# Editing a minibinder against a DUF1330 protein

The target is a DUF1330 domain-containing protein from Pseudomonadota.

Target sequence: MKGYWIVRCHVYDHEEFLKYVEISQSIVEKFGGSFLIRGGKQLEKETTGYERTVVVEFPDFITAKECYESNEYQKALSHINKSANRTVAIVEGLT

Starting binder sequence: SIKELYRELIPIQEEFKRNGSLSEESYDKFIELYREARKEAEKQGSRDADYKKFKALAVELIAHLQ

Predicted structure:
Amino acid sequence: MKGYWIVRCHVYDHEEFLKYVEISQSIVEKFGGSFLIRGGKQLEKETTGYERTVVVEFPDFITAKECYESNEYQKALSHINKSANRTVAIVEGLT
Amino acid sequence: SIKELYRELIPIQEEFKRNGSLSEESYDKFIELYREARKEAEKQGSRDADYKKFKALAVELIAHLQ
């Protein structure tokens, strides 16, 4: 079963957010994560205001959880705390 | 140099203007260029003008890659 990060994001400080993007990309890749959606075109239908959606696929749920909880990723979150409001869910896929 | 990194960012900006999006390869290159420019600015104390110019373009790109 694959693991997923499902992220909806409102960015209010793009410069600080870019620091997060730079750091987090290599962390996600080290854990075998793959970006399936990364701020692509979207239409918000309900609960709007989250203009950027990110979906990351990991080899399994445990790996997705460990990536998020890793010391490296938790340090990168300082840039998110200054730049964006997010909803983040770690979920198991059907396959 | 940061000036060289800025020149490498221009084709990526042009791709976005043309297509309204970036390929995965160009997105990865953009992030790599930003990482390199930030490291160089921190390491050498590059002139604020060069890094400021690079950063302004990079910030504009990330803001519109939605």

All structures and binding outcomes here are computed, and none has been tested by experiment.

## Trial 1: Leu62 and Pro63

Leucine in place of Ile62 and proline in place of Ala63, both in the binder's third helix, are together expected to hurt binding. Neither this variant nor the starting design docks reliably, so contacts cannot explain the result, although proline generally disrupts helices. The start remains the running best.

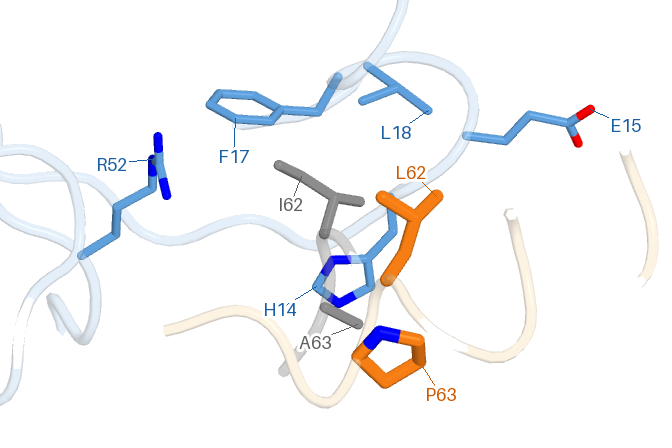
Leu62 and Pro63 with target His14, Glu15, Phe17, Leu18 and Arg52; close-ups show old side chains gray, new ones orange and target residues blue. Dashes in these pictures mark polar contacts in a single prediction; the text goes by what most predictions agree on, which may be fewer bonds.

## Trial 2: Met27 and Phe62

Methionine in place of Tyr27, in the binder's second helix, and phenylalanine in place of Ile62 leave predicted binding about level. The docking is still uncertain, and neither edit is kept.

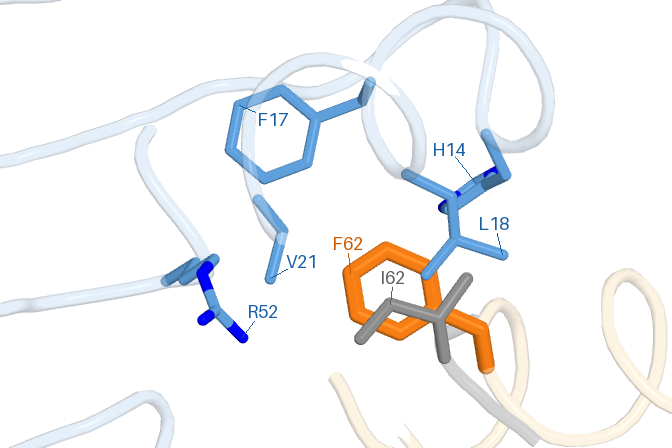
Phenylalanine in place of Ile62, with target His14, Phe17, Leu18, Val21 and Arg52.

## Trial 3: Asn62

The calculation disfavors asparagine in place of the binder's Ile62. No dependable contacts are available, but the result may mean that this position prefers a hydrophobic side chain to a polar amide.

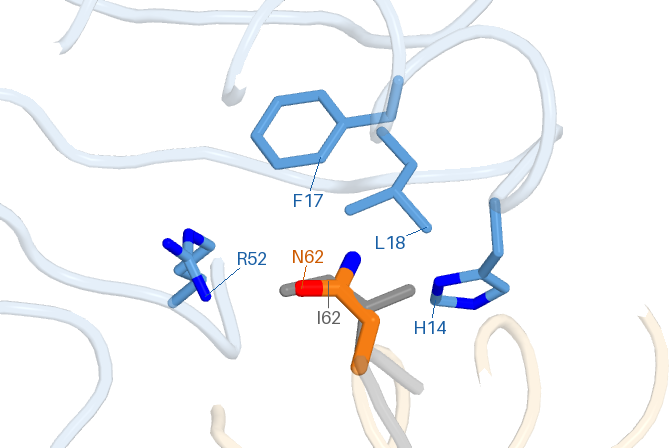
Asparagine in place of Ile62, with target His14, Phe17, Leu18 and Arg52.

## Trial 4: Glu34

Glutamate in place of Tyr34, in the binder's second helix, is predicted to diminish binding. A broad aromatic ring gives way to a negative charge, though the unsettled model cannot show which change matters.

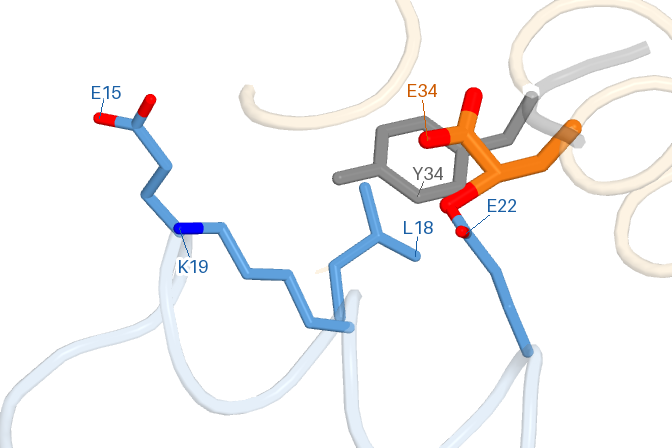
Glutamate in place of Tyr34, with target Glu15, Leu18, Lys19 and Glu22.

## Trial 5: Lys27 and Lys35

With lysine in place of both Tyr27 and Arg35 on the binder, predicted binding falls. The first edit changes the chemistry more, since the second preserves a positive charge, but their effects cannot be separated and the docking remains unresolved.

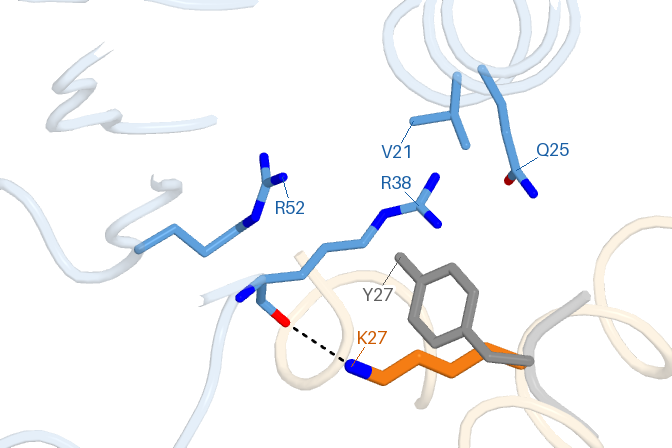
Lysine in place of Tyr27, with target Val21, Gln25, Arg38 and Arg52.

## Trial 6: Lys34

Lysine in place of the binder's Tyr34 is expected to hurt. There is again no trustworthy interface to inspect. Since both charges fare worse here, loss of the ring is a plausible common cause.

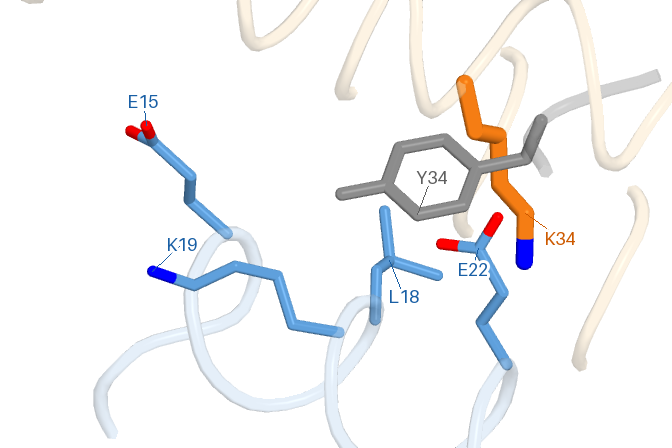
Lysine in place of Tyr34, with target Glu15, Leu18, Lys19 and Glu22.

## Trial 7: Leu31 and Thr62

Leucine in place of Ile31, in the binder's second helix, and threonine in place of Ile62 are jointly disfavored by the calculation. Threonine, like asparagine, makes position 62 more polar, but with two edits and uncertain docking, the cause stays open.

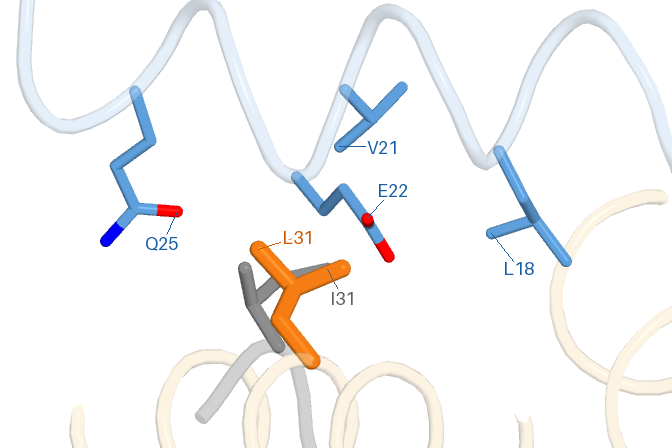
Leucine in place of Ile31, with target Leu18, Val21, Glu22 and Gln25.

## Trial 8: Arg34 and Phe62

Arginine in place of the binder's Tyr34, with phenylalanine in place of Ile62, is predicted to diminish binding. The model offers no reliable contacts, though the outcome fits the earlier charged replacements at position 34.

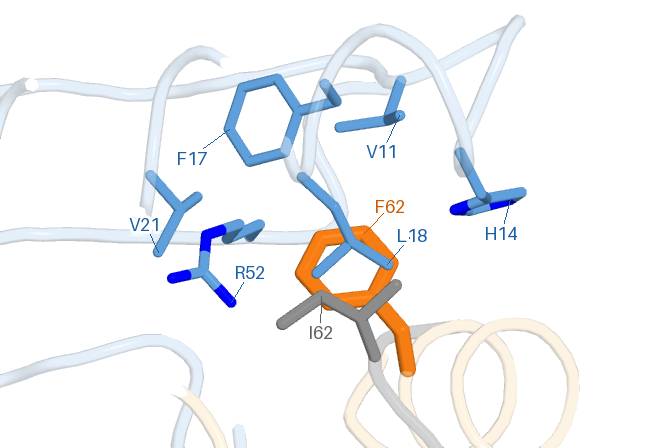
Phenylalanine in place of Ile62, with target Val11, His14, Phe17, Leu18, Val21 and Arg52.

## Trial 9: Met38 and Gln55

Methionine in place of Arg38, in the binder's second helix, and glutamine in place of Lys55, in its third, are expected to hurt. Each removes a positive charge, but the placement is too uncertain to identify any lost partners. The starting design is still the running best.

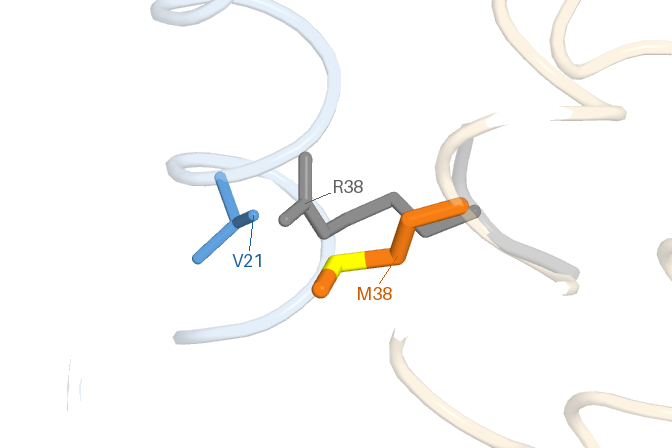
Methionine in place of binder Arg38, with target Val21 and the old binder superimposed on the new pose.

## Trial 10: Asp24 and Gly35

Aspartate in place of Glu24 and glycine in place of Arg35, both in the binder's second helix, are predicted to boost binding. The binder now settles into a credible position. Its Asp24 forms a salt bridge with target Arg38, while Gly35 only grazes target Glu22.

The shorter acid may hold its charge where the arginine can use it, or removing the long side chain at position 35 may ease the approach. Neither edit is tested alone, and both enter the running best.

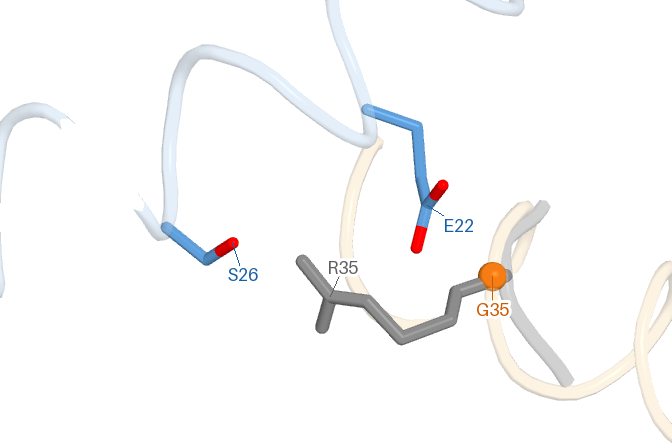
Glycine in place of Arg35, with target Glu22 and Ser26.

## Trial 11: Arg63

Arginine in place of the binder's Ala63 makes little difference to the prediction. Both side chains rest against target His14, and the longer one finds no new partner. Alanine stays.

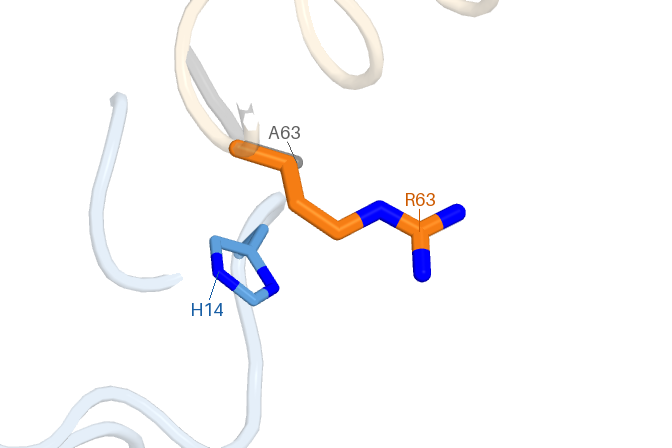
Arginine in place of Ala63, with target His14.

## Trial 12: Val27

Valine in place of the binder's Tyr27 is expected to hurt greatly. The tyrosine lies against target Arg38 and hydrogen-bonds to target Arg52, both on strands. With valine, the model no longer places the binder reliably. An aromatic face and a hydroxyl suit these arginines, and short, nonpolar valine offers neither, which probably explains the loss.

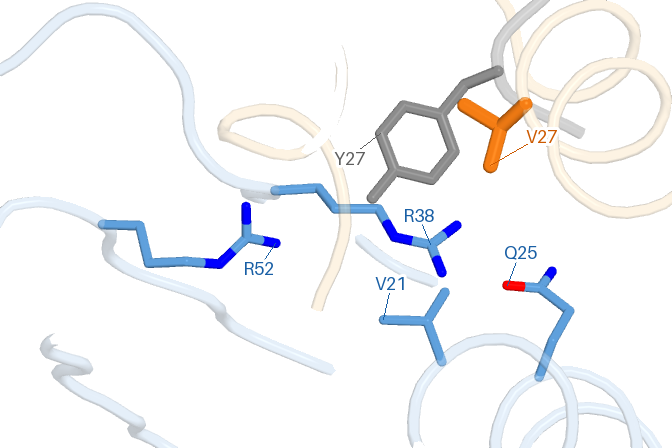
Valine in place of Tyr27, with target Val21, Gln25, Arg38 and Arg52.

## Trial 13: Phe62

The calculation strongly favors phenylalanine in place of the binder's Ile62. Isoleucine touches target Phe17 and Leu18, whereas the ring keeps those contacts and also reaches His14 and Val21. It appears to cover this largely hydrophobic face of the target helix more fully, and it joins the running best.

The same edit brings no predicted gain in trials 2 and 8, but those variants also lose a tyrosine and lack Asp24 and Gly35. A useful edit can be masked by its context.

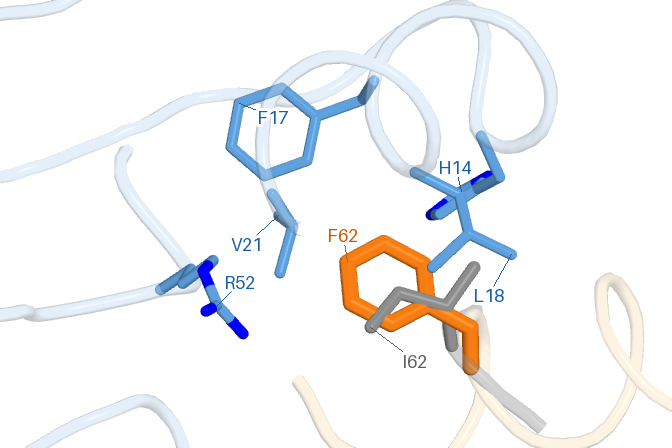
Phenylalanine in place of Ile62, with target His14, Phe17, Leu18, Val21 and Arg52.

## Trial 14: Ile27 and Leu66

Isoleucine in place of Tyr27 and leucine in place of Gln66, the binder's last residue, are predicted to diminish binding sharply. In the running best, Tyr27 engages target Arg38 and Arg52, and Gln66 leans on Arg52. The variant has no dependable docking. Losing the tyrosine could be enough, judging by trial 12, but Leu66 may contribute.

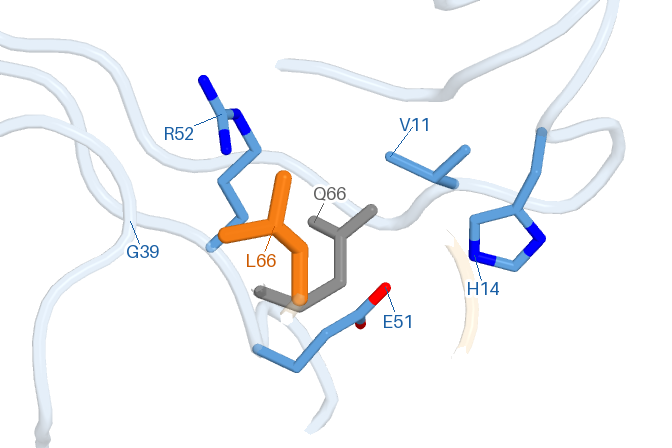
Leucine in place of Gln66, with target Val11, His14, Gly39, Glu51 and Arg52.

## Trial 15: Val34 and Thr62

Valine in place of the binder's Tyr34 and threonine in place of Phe62 are heavily disfavored by the calculation. Tyr34 covers target Leu18, Lys19 and Glu22, and Phe62 meets Leu18 as well as His14, Phe17 and Val21. Without the two rings, the docking becomes uncertain. Small branched side chains probably cannot span this surface, though each edit's share is unknown.

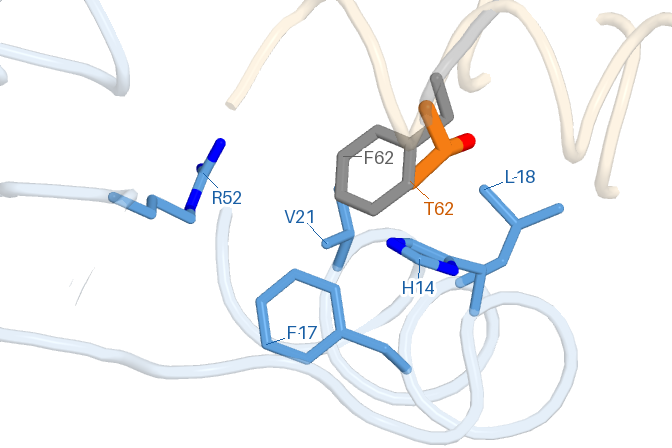
Threonine in place of Phe62, with target His14, Phe17, Leu18, Val21 and Arg52.

## Trial 16: Gly28 and Ile66

Glycine in place of the binder's Asp28 and isoleucine in place of Gln66 are expected to hurt considerably. Asp28, in the second helix, hydrogen-bonds to target Gln25 and forms a salt bridge with target Arg38, despite the like charge of target Glu29 nearby. Glycine merely brushes Gln25. Ile66 keeps the contact with target Arg52 and adds Val11, His14 and Glu51.

Elsewhere, binder Asp24 loses its salt bridge and backbone hydrogen bond to target Arg38, and binder Val59 leaves target His14. The extra packing seems unable to offset the broken polar network, although either edit could cause the shift.

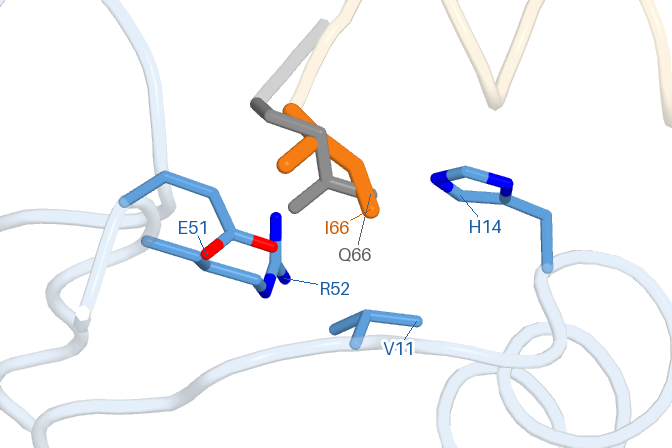
Isoleucine in place of Gln66, with target Val11, His14, Glu51 and Arg52.

## Trial 17: Leu31 and Arg63

Leucine in place of the binder's Ile31 and arginine in place of Ala63 are together expected to help. Position 31 touches target Val21, Glu22 and Gln25 before and after, and position 63 stays against target His14. Binder Asp24 even loses its backbone hydrogen bond to target Arg38, so the contacts do not explain the gain.

Arg63 alone is neutral in trial 11, which hints that leucine's shape or greater helix propensity matters, but that trial predates Phe62. Both edits pass into the running best.

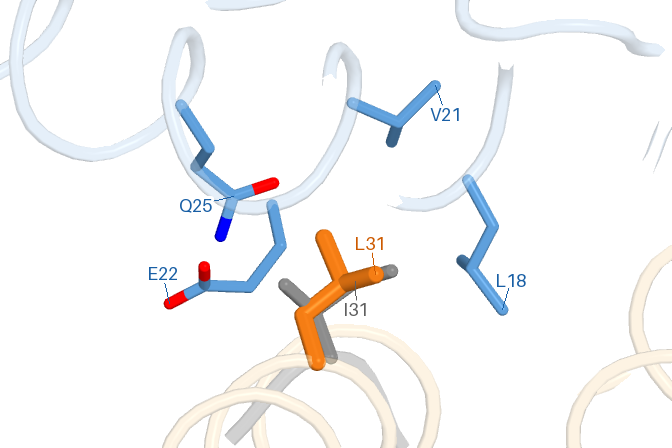
Leucine in place of Ile31, with target Leu18, Val21, Glu22 and Gln25.

## Trial 18: Val31 and Tyr38

Valine in place of the binder's Leu31 and tyrosine in place of its Arg38 bring a steep fall in predicted binding. Leu31 nestles against target Val21, Glu22 and Gln25, and binder Arg38 forms a salt bridge with Glu22. The variant no longer docks convincingly. Shorter reach at position 31 and lost charge at 38 are both plausible causes, and neither edit is kept.

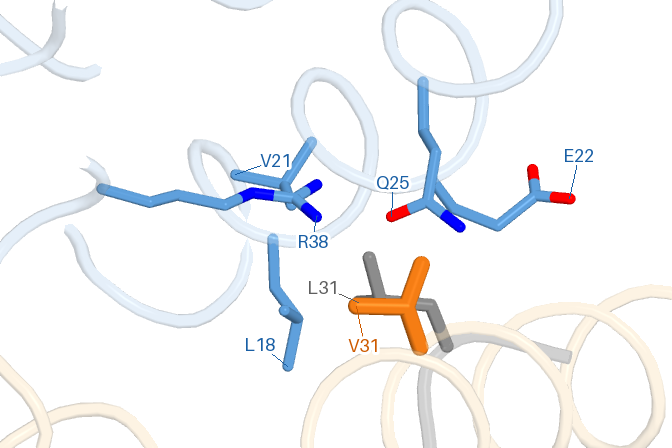
Valine in place of Leu31, with target Leu18, Val21, Glu22, Gln25 and Arg38.

## What the target wants from a binder

The best design overall comes from trial 17 and carries Asp24, Leu31, Gly35, Phe62 and Arg63. Its interface is modelled with confidence, and it is predicted to bind far better than the start.

Final binder sequence: SIKELYRELIPIQEEFKRNGSLSDESYDKFLELYGEARKEAEKQGSRDADYKKFKALAVELFRHLQ

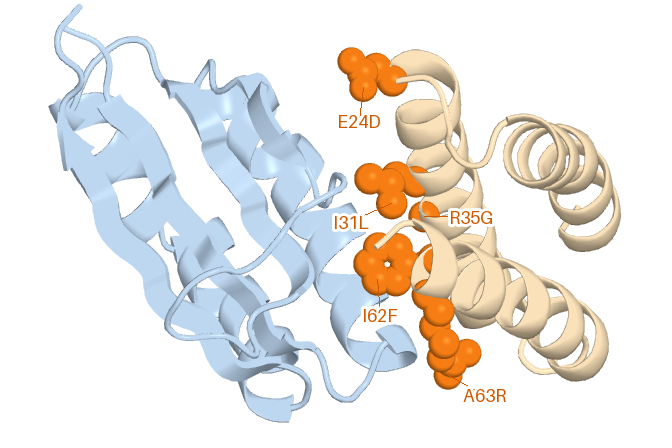
The final complex, with the target pale blue, the binder pale orange and side chains that differ from the start as orange spheres.

The predictions favor large hydrophobic side chains over the target helix around Phe17, Leu18 and Val21. The binder supplies Phe30, Leu31, Tyr34 and Phe62, with the clearest evidence of a gain for Phe62. Binder Val59, Arg63 and Gln66 gather around target His14, with Gln66 hydrogen-bonding to it and touching target Arg52.

Around this core, the predictions favor matched charges. Target Arg38 takes acids at binder positions 24 and 28, together with the ring of Tyr27. Target Glu22 and Glu15 pair with binder Arg38 and Lys55, respectively. Support for these pairings comes from modelled contacts and combined edits, so their individual value is less certain.

The calculation disfavors a small aliphatic residue at binder position 27, a charge at 34 and a small polar residue at 62. Variants that remove the charged partners also fare worse, even when another edit adds hydrophobic contact.